# Fitting a nanobody to an ArsR-type protein

A glutamate on a β-strand marks this binding site, where its carboxylate meets both an arginine and a tyrosine of the starting nanobody. The site spans strands, loops and parts of helices on the target, an HTH arsR-type domain-containing protein from Lactobacillaceae. All structures and binding effects described here are computed, and none has been measured.

Target sequence: MTQESNEQLDLTQLTPQLEDMVAIFRALGDGTRMRILLALDRHAMSVGDIAETLAMSQSSISHQLRTLRQLNLVSSERQGKSIVYELADQHIITIFEQTKAHILED

Starting nanobody (VHH): QWQLVESGGGLVQAGGSLRLSCTASGFTVSNYRMGWYRQTAGNEREWVAFIYLRGDINYADSVKGRFTISRDNAKNTVYLQMNSLKPEDTAVYYCATPNPKYGGDPSWGQGTPVTVSS

Predicted starting complex, target first:
């Protein structure tokens, strides 16, 4: 938060929370990861579904999903033989909504 | 801290119905995927139903058409309506949500036991 409303973040040093924010924005700044995240923004998908939607190999998609899951940008659940992914939470959806609004309204 | 409290389990005759509740504290259920699992003695927990962020729902084949998952955001509660119960539905039922503090691994409730007698 800013100094008035950002009293929760220590801006005098690179705290673990600030490092987490940086890592998230760095991950979002990648074209391949953005395409994966925007596919999942439509609905939950298996690795195979994402690969088909983006015309990419499943191994490439799996590699990217590992990174995204470690950053809590996606979550997954095993459903029988398949692992199904979606965006981690509503906060991530809101980031994409605001980013789309910014680039389309401006 | 995130807490999930299941309730509504009990003993019921085959063909009967039960409604399970899962009340969350420490987070808002509409912000996360919510799910129900069940576990029989000596087995791993198995998924039963999920309600996803956008409201899409998925059921395990064994419960499709008999069980209904729903969410009441005003009460911060997820439900599992179980109809046409069978003895094989006997299990401890858990609700779960991905927890960012655990790297997205599930946060679990304590479970509520359901026994379906023949």
């Amino acid at each position: 938060m800013t100094q008035e409303s950002n009293e929760q973040l220590d801006l005098t040093q690179l705290t673990p929370q600030l490092e987490d924010m940086v890592a998230i924005f760095r991950a979002l700044g990648d074209g391949t990861r953005m395409r994966i995240l925007l596919a999942l923004d439509r609905h939950a998908m298996s690795v195979g579904d994402i690969a088909e939607t983006l015309a990419m190999s499943q191994s490439s998609i799996s590699h990217q999903l590992r990174t995204l899951r470690q950053l809590n940008l996606v979550s997954s659940e095993r459903q029988g033989k398949s692992i199904v992914y979606e965006l981690a939470d509503q906060h991530i959806i809101t980031i994409f909504e605001q980013t789309k609004a910014h680039i389309l309204e401006d | 801290q995130w807490q999930l409290v299941e309730s509504g389990g009990g003993l019921v005759q085959a063909g009967g119905s039960l409604r399970l509740s899962c009340t969350a504290s420490g987070f808002t259920v509409s912000n996360y995927r919510m799910g129900w699992y069940r576990q029989t003695a000596g087995n791993e927990r198995e998924w039963v139903a999920f309600i996803y962020l956008r409201g899409d729902i998925n059921y395990a084949d064994s419960v499709k058409g008999r069980f209904t998952i729903s969410r009441d955001n005003a009460k911060n509660t997820v439900y599992l309506q179980m109809n046409s119960l069978k003895p094989e539905d006997t299990a401890v039922y858990y609700c779960a949500t991905p927890n960012p503090k655990y790297g997205g691994d599930p946060s679990w409730g304590q479970g509520t036991p359901v026994t379906v007698s023949s």

Numbering is sequential along each chain and follows no antibody scheme. The glutamate is target E77, and its binder partners are R33 in CDR1 and Y37 in the framework. The binder's CDR2 reaches from target Q79 across E86 to D41 and I93, while CDR3 touches target S75 and R69. Each mutant is made from, and compared with, the best design so far, called the reference.

1. S30R+Y32T+P98H reduces predicted binding. In the starting design, CDR1 residue S30 grazes target Q90, its neighbor Y32 rests against target D89, and P98 in CDR3 lies on target S75. The mutant cannot be placed reliably, so its contacts are unknown. Removing an aromatic ring or a loop-stiffening proline could be costly, but no single change can be blamed. The starting design remains the reference.

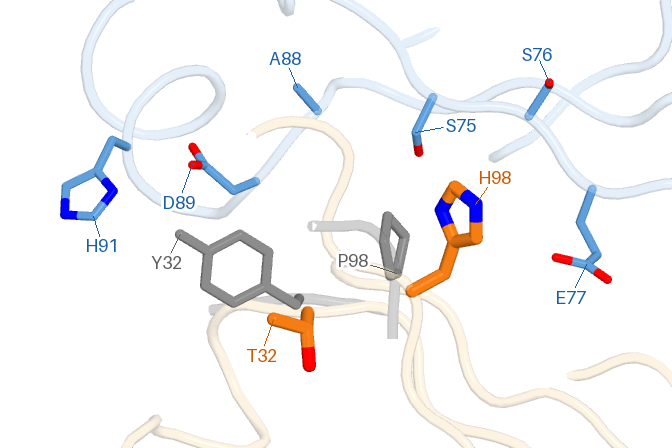
P98H and Y32T near target S75, E77 and D89, with old side chains gray, new ones orange and target residues blue. These views use one predicted model apiece and draw its polar contacts as dashes; a bond that most other predictions lack is treated as absent in the text.

2. Y52M improves predicted binding. The CDR2 tyrosine lies against target A44 and E86 and hydrogen-bonds to Q79. Methionine keeps only the E86 contact, and binder P98 also loses touch with target S75. The contacts alone do not explain the gain, though a slim, flexible side chain may fit beside E86 more easily than a rigid ring. M52 is carried forward.

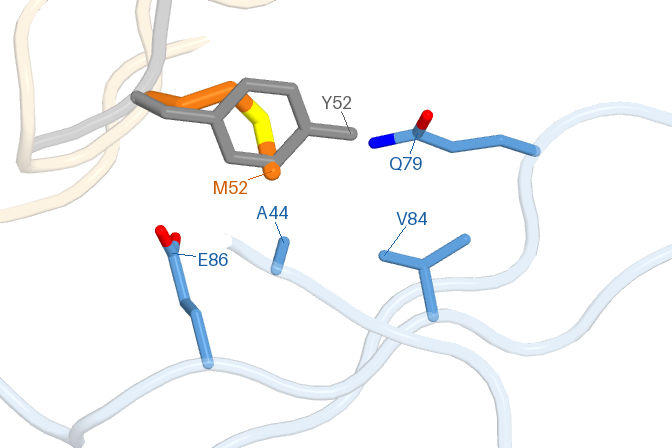
Y52M beside target A44, Q79, V84 and E86.

3. For R33N, the predicted effect is strongly negative. The CDR1 arginine forms salt bridges with target E77 and E86 and hydrogen-bonds to S75 and the backbone of S76. With asparagine, no dependable complex emerges. A short, neutral amide presumably cannot replace a long, charged side chain that joins acids on separate strands. R33 stays.

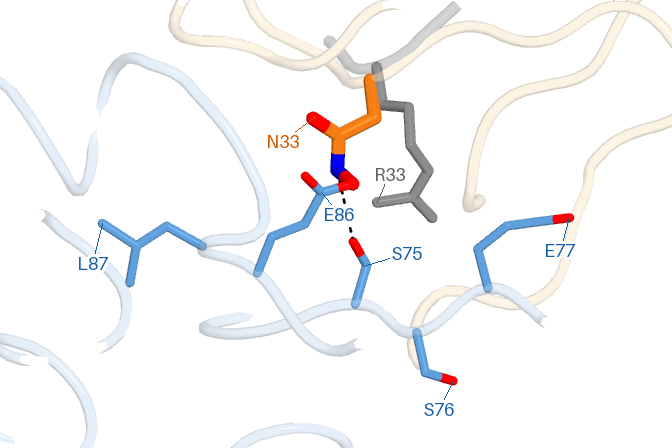
R33N among target S75, S76, E77 and E86.

4. F50R is heavily disfavored by the calculation. F50, at the start of CDR2, covers target E77 and Q79, whereas the mutant's position on the target is uncertain. A nearby glutamate might seem to invite arginine, but binder R33 already pairs with E77, and another bulky cation may crowd or repel it. The change is dropped.

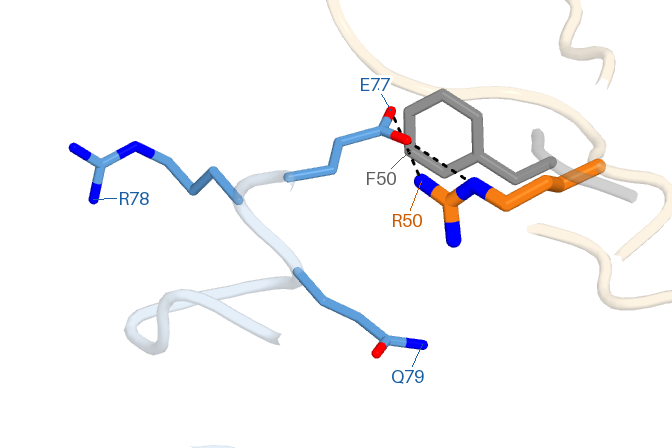
F50R next to target E77, R78 and Q79.

5. K101R+G104Q+P106K has a positive predicted effect. All three changes lie in CDR3. G104 only skims target R69 and N72, while glutamine settles against R69 and S75. P106 has no lasting partner, but lysine there forms a salt bridge with target E77. Position 101 makes no steady contact before or after. The added packing and charge pairing are plausible sources of the gain, although their shares cannot be separated. All three changes enter the reference.

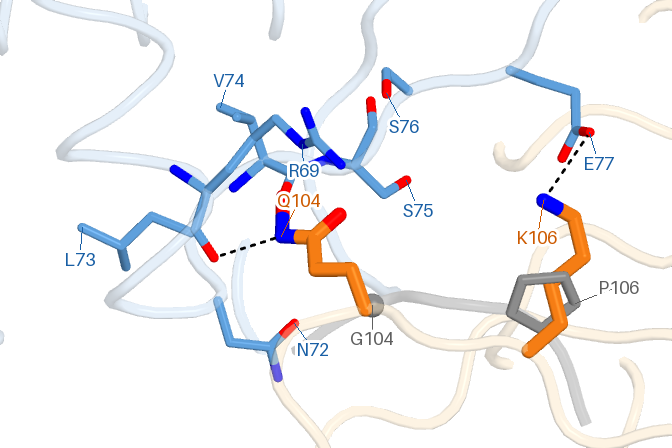
G104Q and P106K with target R69, N72, S75 and E77.

6. With R33S+L53R+K106T, predicted binding is greatly reduced. In the reference, R33 and K106 both pair with target E77, and L53 in CDR2 nestles among target E86, L87, D89 and I93. The mutant yields no trustworthy arrangement. It removes the cations facing E77 and puts a charge where a nonpolar side chain fits, and either could contribute to the loss. The reference stands.

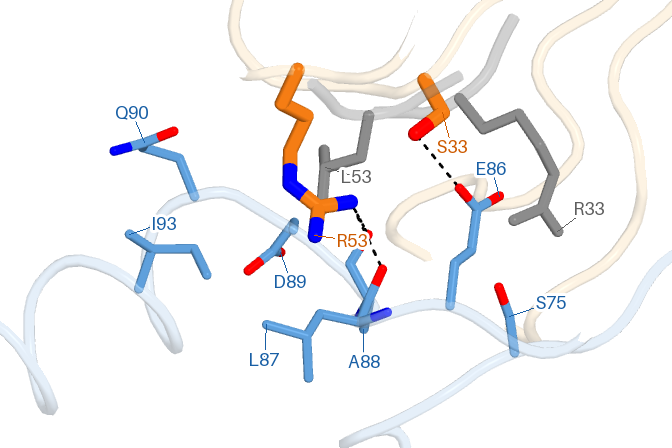
L53R and R33S near target S75, E86, L87, D89 and I93.

7. L53F sharply reduces predicted binding. Besides packing with its side chain, the leucine hydrogen-bonds through its backbone to target E86. The phenylalanine mutant has no well-defined placement. Since both residues are hydrophobic, shape is the likely problem: a broad, flat ring may not fit where branched leucine sits against target L87 and I93. L53 is retained.

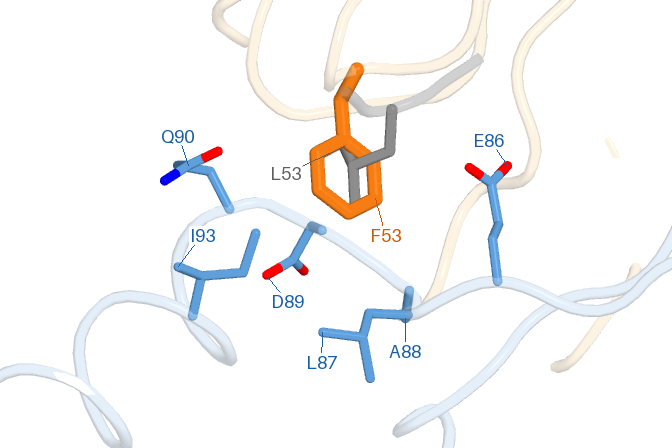
L53F among target E86, L87, D89 and I93.

8. R54N has a large negative predicted effect. This CDR2 arginine forms a salt bridge with target D41, hydrogen-bonds to its backbone and leans on I93. The modelled mutant complex is too uncertain to read. Asparagine lacks both the charge and the reach of arginine, so it probably cannot hold this helical edge of the site. The reference keeps R54.

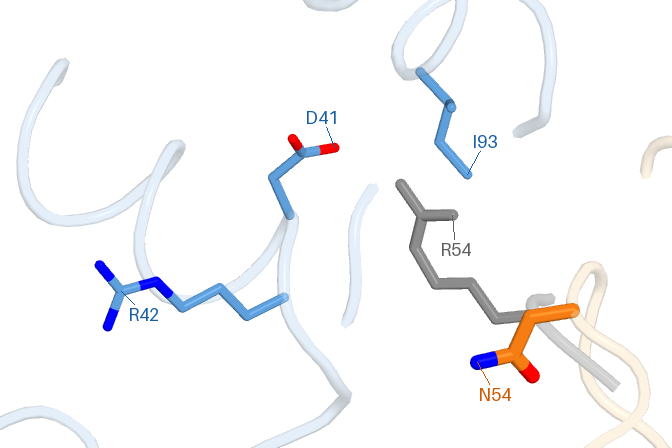
R54N, overlaid on the earlier design's pose, with target D41, R42 and I93.

9. M52Y+P98R+Q104G is strongly disfavored by the calculation. Y52 regains its contacts with target A44 and Q79. R98 trades proline's packing on target S75 for a salt bridge to E77 and a hydrogen bond to the S76 backbone, while G104 gives up R69 and S75. Elsewhere, binder R54 gains a salt bridge to target E97 and R33 leans on E86. However, R33 loses its hydrogen bonds to S75 and S76, and binder L53 loses its backbone bond to E86. The new contacts may therefore come at the expense of better-placed ones. None of the changes is kept.

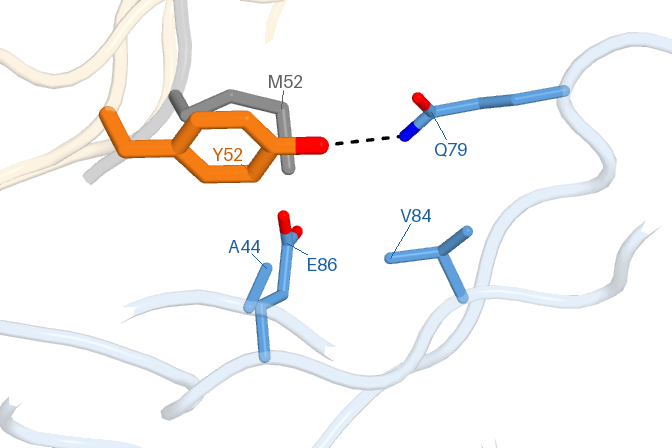
The M52Y change of this mutant, with target A44, Q79, V84 and E86.

10. M52Y on its own greatly reduces predicted binding. Where methionine touches only target E86, tyrosine also reaches A44 and V84 and hydrogen-bonds to Q79. Meanwhile, binder R33 shifts its packing from target E77 to E86, and binder Q104 comes off target R69. The ring may disturb its neighbors, and this change could account for much of the preceding mutant's loss. M52 stays.

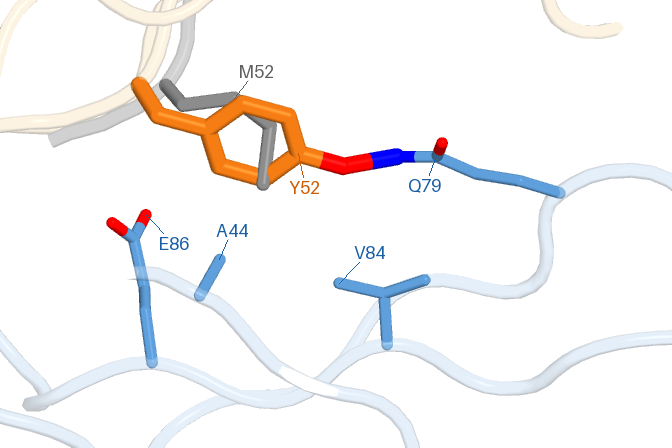
M52Y alone, beside target A44, Q79, V84 and E86.

11. N58T+P98R+Q104G leaves predicted binding essentially unchanged. In CDR2, T58 keeps asparagine's hydrogen bond to target Q79 but not its packing. R98 again leaves target S75 for E77 and the S76 backbone, while G104 loses R69 and S75 and merely brushes N72. Binder R33 loses its bond to S76 but gains packing on E86, and framework W47 picks up target G80. Gains and losses may cancel, or each may be small. The reference is not replaced.

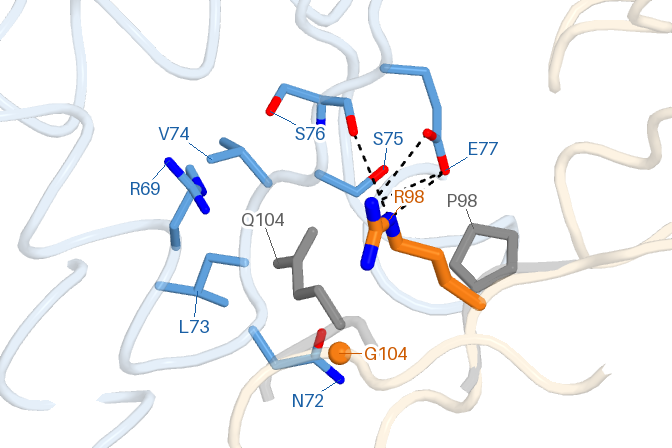
Q104G and P98R with target R69, N72, S75, S76 and E77.

12. The predicted effect of R33K is strongly negative. Lysine keeps the hydrogen bond to target S75 and the salt bridge to E86, against which it now lies, but loses E77 and the S76 backbone. Binder N58 also stops packing against target Q79. Positive charge alone appears insufficient, probably because arginine's broad guanidinium group can serve partners in several directions that a compact ammonium group cannot span. R33 remains.

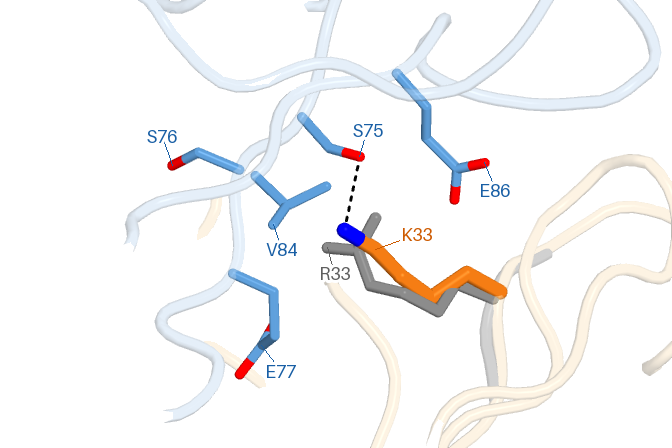
R33K among target S75, S76, E77 and E86.

13. F50N is favored by the calculation. Phenylalanine presses against target E77 and Q79, whereas asparagine scarcely reaches them. Framework Y37 gains packing on E77, and binder N58 loses its hydrogen bond to Q79. These contacts give no clear explanation, but a small, neutral, polar residue may leave more room for the groups around E77. That reading also fits the loss with F50R. N50 joins the reference.

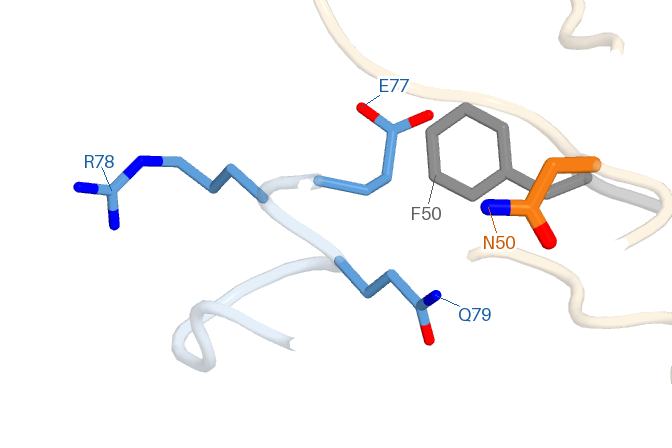
F50N next to target E77, R78 and Q79.

14. N50F+M52R+R54N reduces predicted binding by a wide margin. In the reference, N50 lightly touches target E77 and Q79, M52 rests on E86, and R54 engages D41 and I93. No reliable binding orientation is found for the mutant. It reverses a favorable change and includes R54N, already costly alone, so it says little about M52R itself. The changes are discarded.

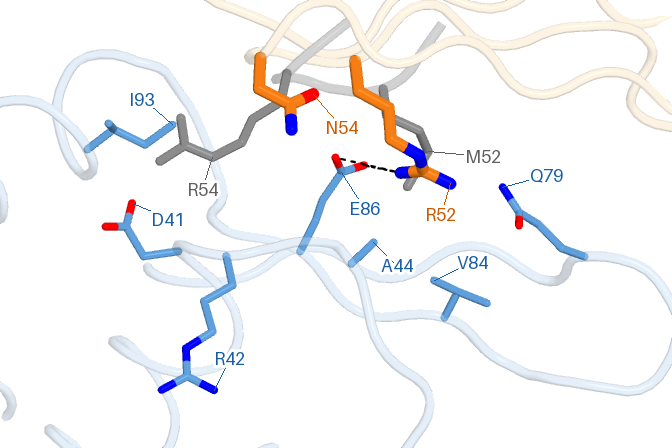
M52R and R54N near target D41, A44, Q79, E86 and I93.

15. With R33Y, the predicted effect is large and negative. Tyrosine still lies against target E77 but makes none of arginine's salt bridges or hydrogen bonds. Binder N50 and N58 gain hydrogen bonds to target Q79, while Y37 loses its packing on E77. The new bonds apparently cannot offset having a neutral ring facing the acidic pair. R33 is kept.

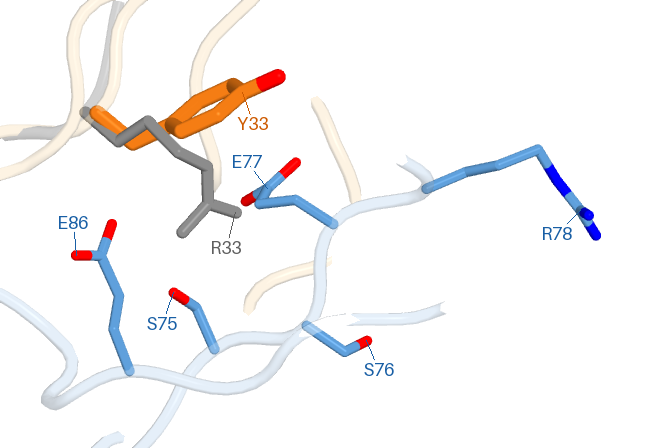
R33Y among target S75, S76, E77 and E86.

16. N31V+M52Y+L53F is heavily disfavored by the calculation. N31 in CDR1 rests on target Q90, with a hydrogen bond between their backbones, and M52 and L53 both contact target E86. The mutant's placement is unresolved. M52Y and L53F each cause a large predicted loss alone, so the effect of N31V remains unknown. The reference is retained.

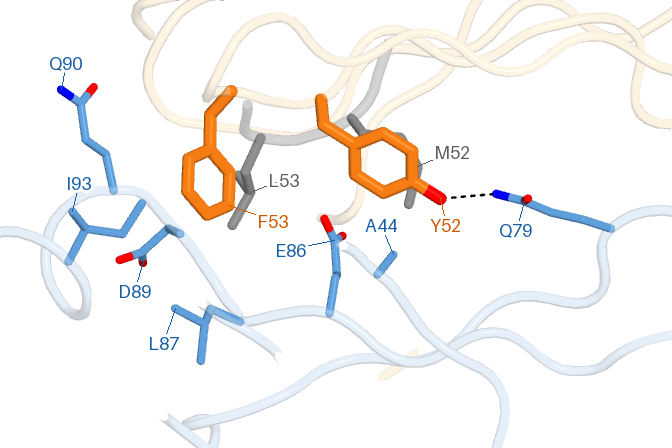
L53F and M52Y with target A44, Q79, E86, L87, D89 and I93.

The best design overall is mutant 13, which carries F50N+Y52M+K101R+G104Q+P106K relative to the start. Its predicted binding is greatly improved over that of the starting nanobody, and its interface is modelled with confidence.

Final sequence: QWQLVESGGGLVQAGGSLRLSCTASGFTVSNYRMGWYRQTAGNEREWVANIMLRGDINYADSVKGRFTISRDNAKNTVYLQMNSLKPEDTAVYYCATPNPRYGQDKSWGQGTPVTVSS

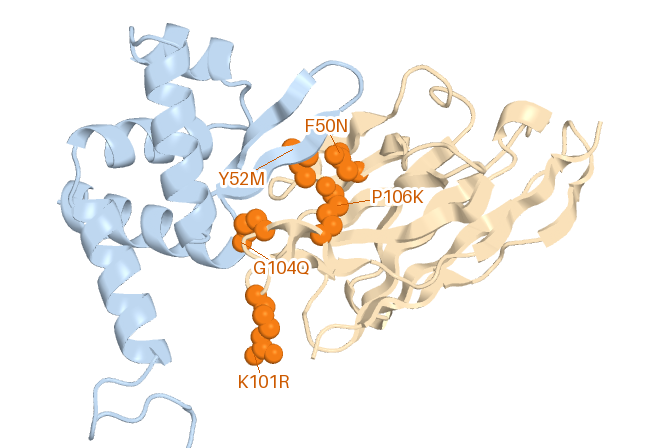
The whole final complex, with the target pale blue, the binder pale orange and the side chains that differ from the start as orange spheres.

Against this target, the predictions favor a binder built around R33, L53 and R54. Position 33 calls for arginine to join target E77 and E86 while bonding to S75 and S76; asparagine, tyrosine and even lysine are poor substitutes. Position 53 suits a branched aliphatic side chain against target L87 and I93, and position 54 a long cation that reaches target D41. Binder N31, Y32, Y37, W47 and D105 supply surrounding contacts, although their individual contributions are untested.

Beside this core, the predictions favor modest bulk: small, polar asparagine at binder position 50 and flexible methionine at 52, even though aromatic rings there touch more of the target. In CDR3, R101, Q104 and K106 are favored as a set, with Q104 lying against target R69, N72 and S75 in the final model and K106 pairing with E77. The changes to avoid are arginine at 50, tyrosine at 52, phenylalanine at 53, and loss of the arginine at 33 or 54.